A binder for this site on TssL, the long form of a type VI secretion system protein from Pseudomonadota, faces a mixed chemical problem. An exposed strand edge offers backbone hydrogen bonds, while the neighboring helices present nonpolar side chains bordered by arginines. Every structure and binding outcome here is predicted by computation; none is measured.

Target: PHTRPPPGHRRQTAAALAPRVAAVTAAGWLTVQTEGDGRSTVRLASASMFPSGSAELDADQTRLLERVAAALEQVPGRVVVVGHTDDQPVRSLRFKDNFALSARRAQSVGAVLAAGLRDPRRGQTSGAGDSQPIALPPQLPGNRARNRRVEILLIPET

Starting minibinder, 64 residues: MRRRRRRYRFVFDSPASVRAQLAAVRRILRHQRGSLSRGEEAALRFVALLLESFLELVAELAAR

At the start, binder Y8, F10 and F12 pair with target T34, V32 and L30. The binder's second helix lays F46, L50 and L57 against the target, with E56 and E60 forming salt bridges to target R67. Each step changes the baseline, the best design so far.

## Step 1: F10N+E60N

Following F10N+E60N, the binder is predicted to bind far less tightly. F10 hydrogen-bonds through its backbone to target V32 and packs against it, whereas N10 has no stable contact. Neutral N60 gives up the salt bridge to target R67. The binder adopts a different pose, and either change could be responsible.

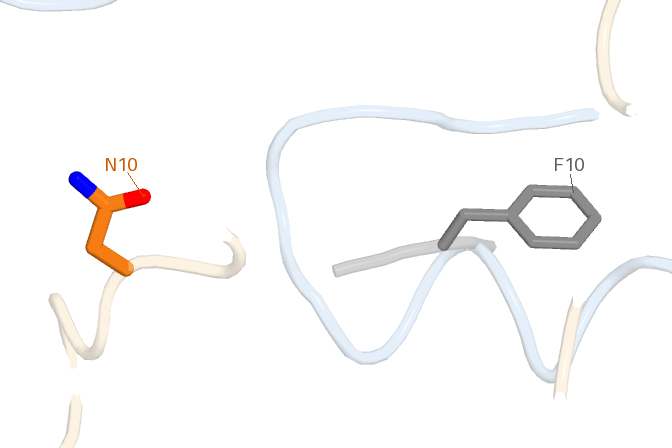
F10N with the old binder overlaid on the new pose, old side chain gray and new orange; target residues, blue in close-ups, are too distant to be drawn. Dashes in these pictures mark polar contacts in a single prediction; the description keeps to bonds found in a majority of the models.

## Step 2: F10L+E40K

For mutant F10L+E40K, predicted binding is greatly diminished. L10 keeps the backbone bond to target V32 but loses the ring's packing. The charge reversal at binder position 40 comes with loss of the backbone bond and packing at target G36. Binder L57 and L61 also lose nonpolar contacts, suggesting a disturbance that spreads along the helix.

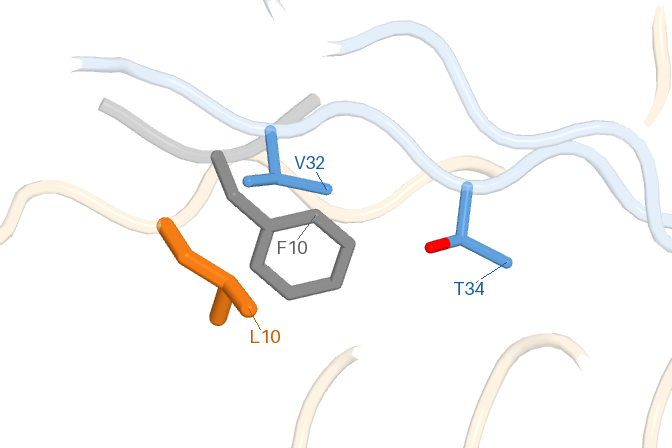
F10L beside target V32 and T34.

## Step 3: R7K+L49D

When R7K+L49D is introduced, the modelled complex is about as tight as before. K7 stays positive but loses arginine's salt bridge to target E35. D49 still packs on target A71, though no longer on Q74. Neither lost contact appears essential, and the baseline stays.

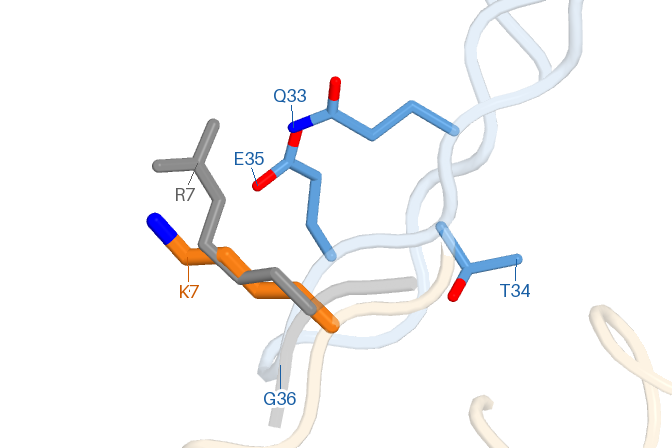
R7K beside target Q33, T34, E35 and G36.

## Step 4: G39W+E56Q

Introduced into the baseline, G39W+E56Q produces no net change in predicted binding. Binder G39 only grazes the target, while W39 reaches target P156 and E157. Q56 replaces a salt bridge to target R67 with a neutral hydrogen bond. The effects may be small or may cancel; neither change is kept.

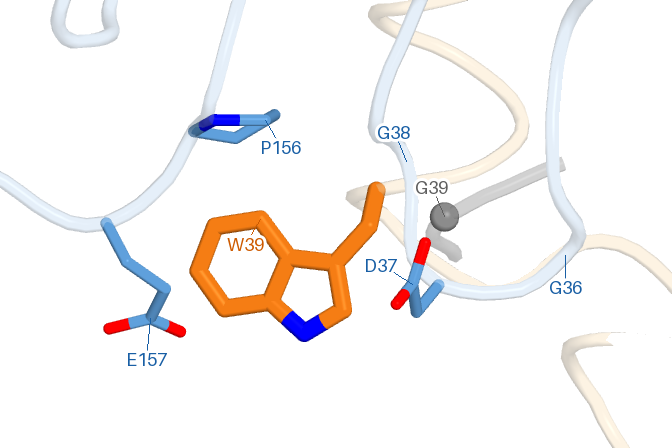
G39W with target G36, D37, G38, P156 and E157.

## Step 5: S53Q+F54W

In silico, the S53Q+F54W variant's affinity improves over the baseline. S53 only packs on target R67; the longer Q53 also hydrogen-bonds to it and reaches A70. W54 retains phenylalanine's packing on target T25, and its indole adds a hydrogen bond to the V24 backbone. Either could contribute, and both enter the baseline.

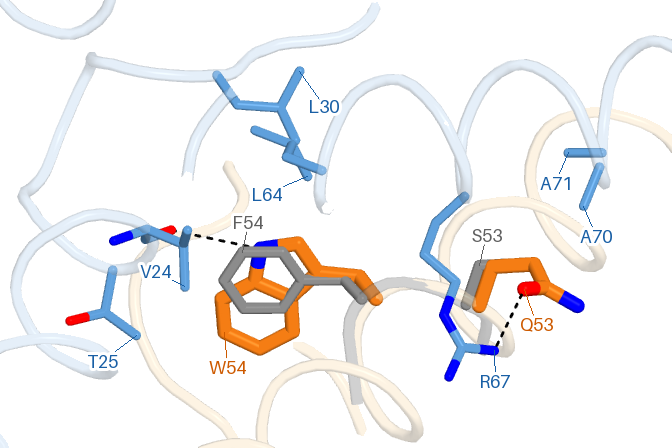
S53Q and F54W among target V24, T25, R67 and A70.

## Step 6: L50A+W54R

Following L50A+W54R, the binder is expected to bind much less tightly. The baseline sets L50 against target V68 and A71, and W54 against T25. No reliable pose emerges for the variant, so its contacts cannot be read. Shrinking the leucine while replacing a ring with a charge plausibly undermines the nonpolar face.

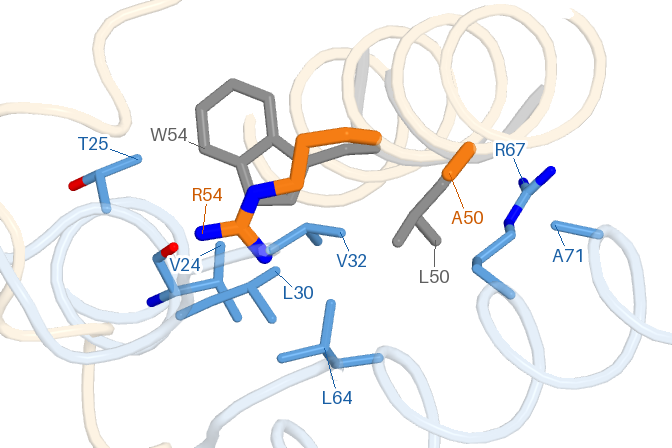
L50A and W54R overlaid on the earlier design's pose, near target V24, T25 and A71.

## Step 7: A42F+L49I

Mutant A42F+L49I shows enhanced binding in the prediction. Binder A42 has no lasting contact, but F42 spans target G38, V75, P76, L154 and P156, a largely nonpolar patch suited to a ring. I49 packs on target A71 and Q74 as leucine does. The ring is the likelier source of the gain, though it is not tested alone. Both changes are carried forward.

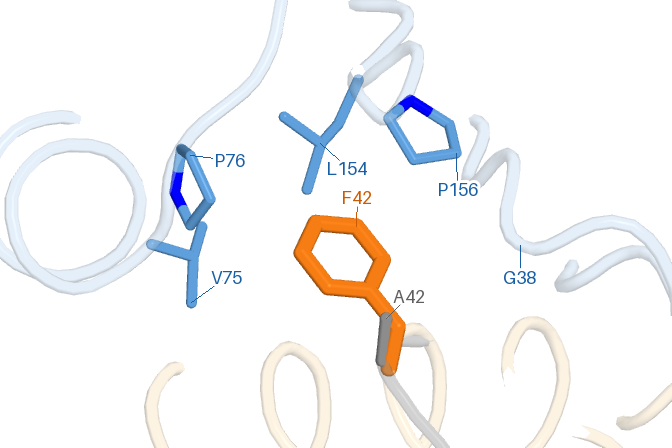
A42F against target G38, V75, P76, L154 and P156.

## Step 8: F10Q+F12H

When F10Q+F12H is introduced, the predicted complex is far weaker. Q10 loses the backbone bond to target V32. H12 loses both the bond to target L30 and the packing on L30 and V32. The pose shifts, suggesting that these more polar side chains cannot hold the strand in place.

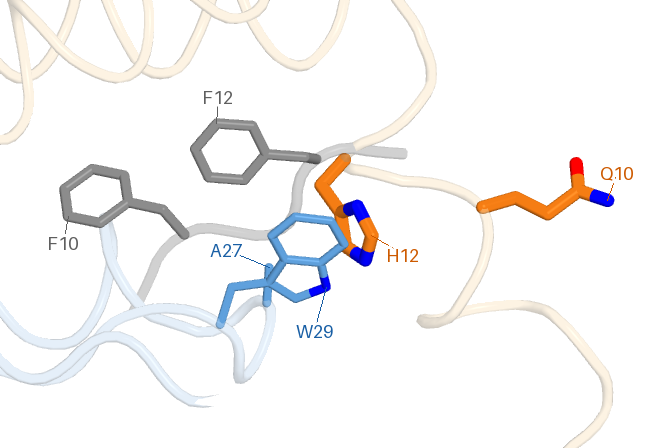
F10Q and F12H near target A27 and W29, with the old binder overlaid on the new pose.

## Step 9: R5Q+F10H

Introduced into the baseline, R5Q+F10H produces a large loss in computed binding. Q5 abandons arginine's packing on target G36, and H10 no longer pairs with target V32. In the shifted pose, binder R7 trades target E35 for D60. An aromatic ring at position 10 may not suffice when it is polar.

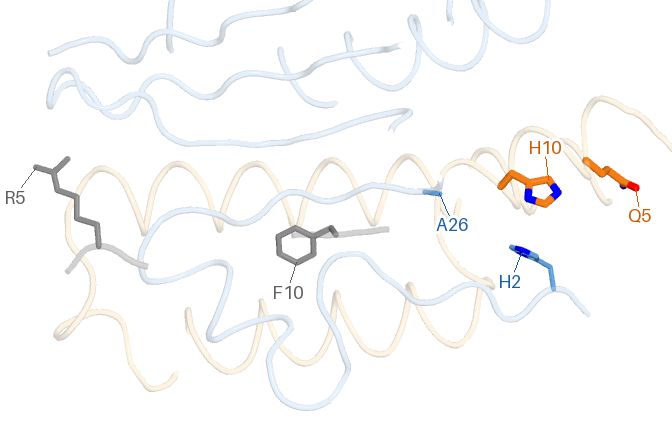
R5Q and F10H near target H2 and A26, with the old binder overlaid on the new pose.

## Step 10: R5K+F12S

In silico, the R5K+F12S variant's affinity declines sharply. K5 only brushes target G36, where R5 packs. S12 keeps its backbone bond and packing with target L30 and adds another hydrogen bond there, but loses V32. The extra bond may be a poor substitute for nonpolar bulk, although K5 could share responsibility.

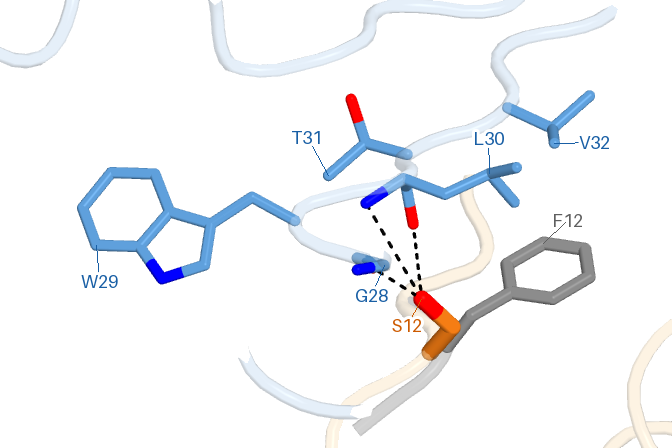
F12S beside target L30, T31 and V32.

## Step 11: I49E+W54R

Following I49E+W54R, predicted binding is much less tight. The binder takes a different pose: E49 trades packing on target A71 and Q74 for a salt bridge to R67, and R54 leaves target T25 to hydrogen-bond with S48. Since an acid at position 49 is tolerated in step 3, suspicion falls on W54R, shared with step 6.

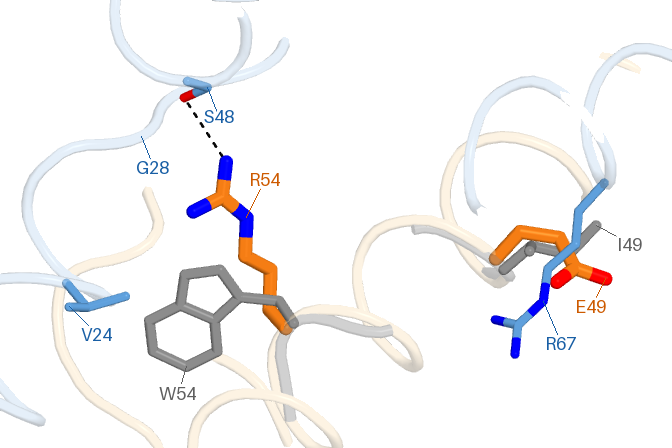
I49E and W54R near target S48 and R67, with the old binder overlaid on the new pose.

## Step 12: R9T+F12L

For mutant R9T+F12L, predicted binding is preserved, and the baseline stays. Binder position 9 makes only glancing contact either way. L12 keeps the backbone bond and packing with target L30 but, like S12, loses V32. That lost contact alone therefore seems not to explain step 10; nonpolar character at position 12 may matter more.

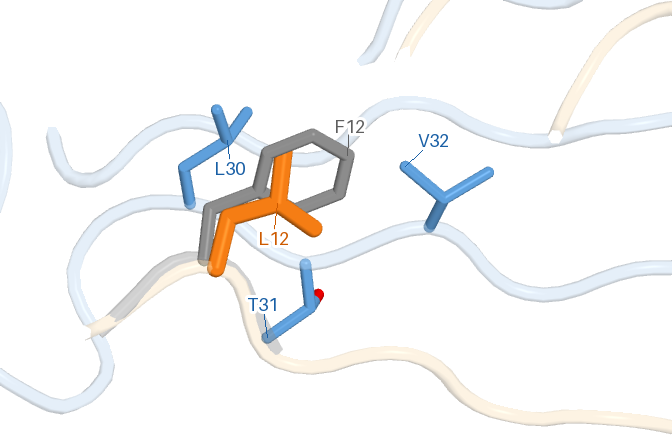
F12L beside target L30, T31 and V32.

## Step 13: R7F+E56A

When R7F+E56A is introduced, the modelled complex is much weaker. F7 packs on target T31 instead of forming a salt bridge with E35, and A56 loses the bridge to target R67. The strand slips out of register, pairing binder Y8 with target V32 rather than T34. The earlier K7 and Q56 variants also lack these bridges, so polarity may count for more than the bridges themselves.

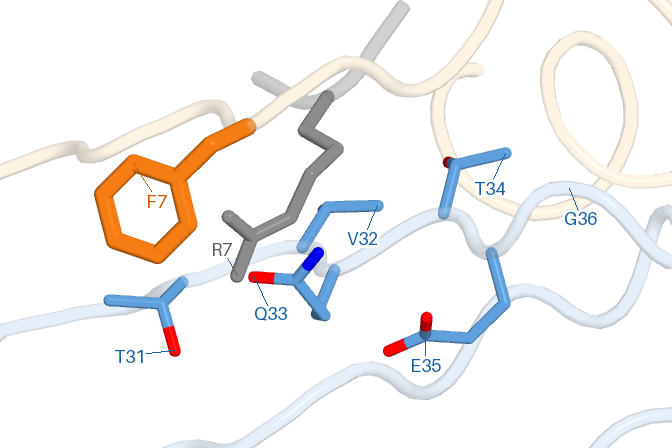
R7F along the target segment from T31 to G36.

## Step 14: R6M+F10D

Introduced into the baseline, R6M+F10D produces a steep loss in predicted binding. Binder position 6 has little contact before or after. D10 loses the backbone bond to target V32, and the binder sits in a different pose. Aspartate's charge and poor strand propensity offer a plausible explanation.

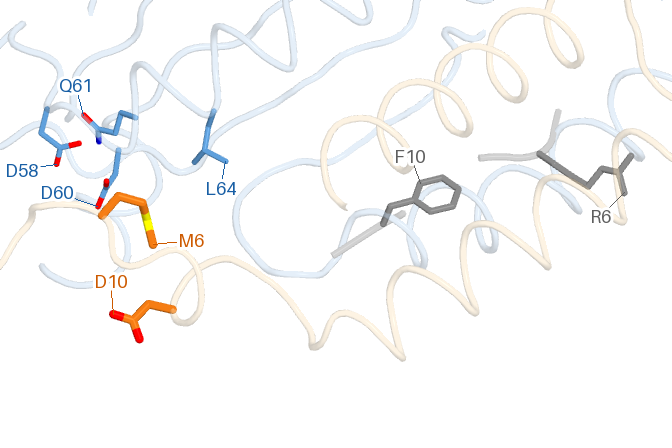
R6M and F10D near target D60, Q61 and L64, with the old binder overlaid on the new pose.

## Step 15: R9T+Q53E

In silico, the R9T+Q53E variant's affinity is on par with the baseline. T9 again makes little contact. E53 turns glutamine's hydrogen bond with target R67 into a salt bridge and hydrogen-bonds to Q74. With binder E56 and E60 already engaging that arginine, another acid may add little. Neither change is kept.

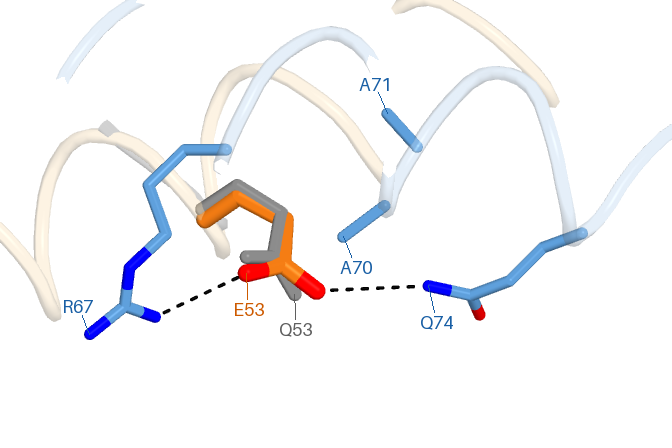
Q53E with target R67, A70, A71 and Q74.

## Step 16: R6I+L57Y

Following R6I+L57Y, the binder is predicted to bind far less tightly. Y57 retains leucine's packing on target R63, L64 and R67, reaches V24 and hydrogen-bonds to D60. I6 packs on target T31 and Q33, where R6 only skims E35 and G36. However, the strand changes register, and binder R7 loses target E35. The slippage may outweigh the added contacts, but which change drives it is unresolved.

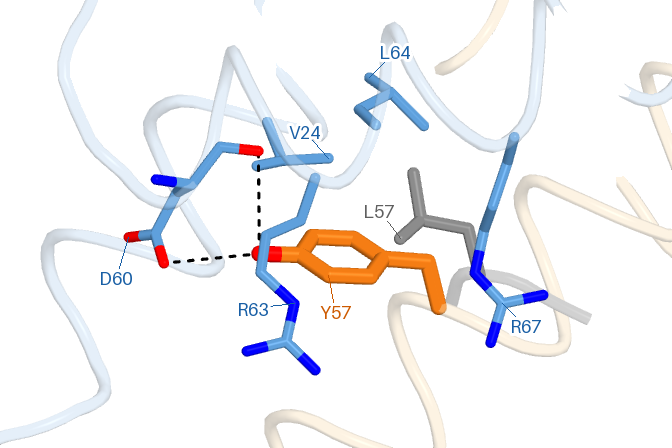
L57Y among target V24, D60, R63, L64 and R67.

## Step 17: G39S+F42Y

Mutant G39S+F42Y leaves computed binding essentially preserved. Unlike glycine, S39 packs on target D37 and hydrogen-bonds to its backbone. Y42 keeps most of phenylalanine's packing, losing target V75 but bonding to the P76 backbone. Binder S37 loses its bond to target G36. These exchanges appear to balance, and the baseline stays.

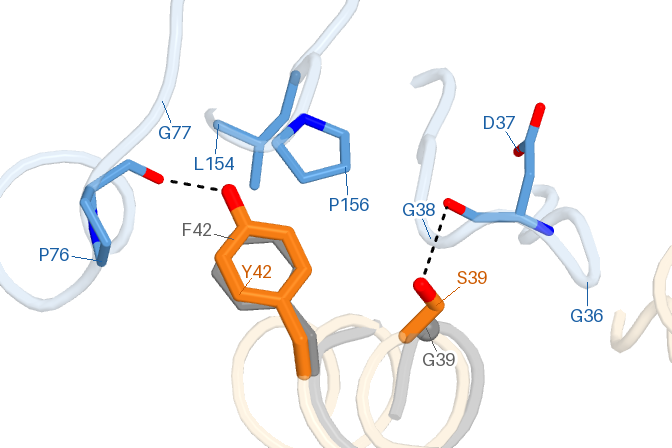
G39S and F42Y with target D37, G38, P76, L154 and P156.

## What the target wants

The best design comes from step 7 and carries A42F+L49I+S53Q+F54W. It is predicted to bind more tightly than the starting design, with a confidently modelled interface.

Final sequence: MRRRRRRYRFVFDSPASVRAQLAAVRRILRHQRGSLSRGEEFALRFVAILLEQWLELVAELAAR

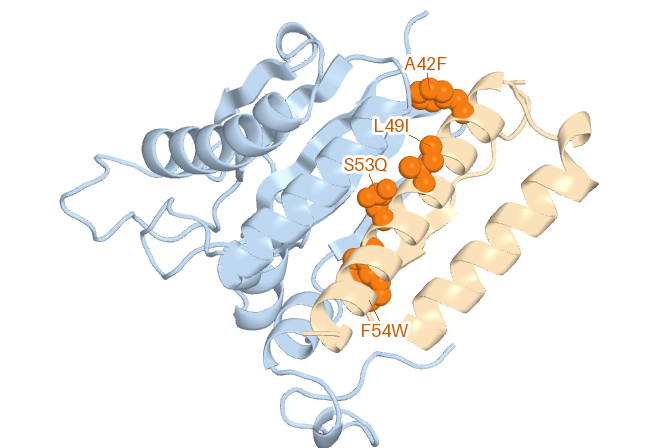
The final complex, target pale blue and binder pale orange, with side chains that differ from the start as orange spheres.

The predictions favor a binder strand held in register, with Y8, F10 and F12 paired to target T34, V32 and L30. Every variant replacing F10 fares much worse, though each carries a second change. Position 12 appears to need a nonpolar side chain, either phenylalanine or leucine.

On the binder helix, the predictions favor aromatic rings at 42, over target P76, L154 and P156, and at 54, against target T25. F46, L50, L57 and L61 supply the nonpolar packing along that face, although F46 and L61 are never varied. Polar or acidic side chains at binder 53, 56 and 60 suit target R67, while positions 9, 39 and 49 appear more tolerant.

The predictions argue against polar residues at binder 10 and 12, arginine at 54, and probably nonpolar replacements at 6 and 7. Added contacts appear to be worth little when the strand loses its register.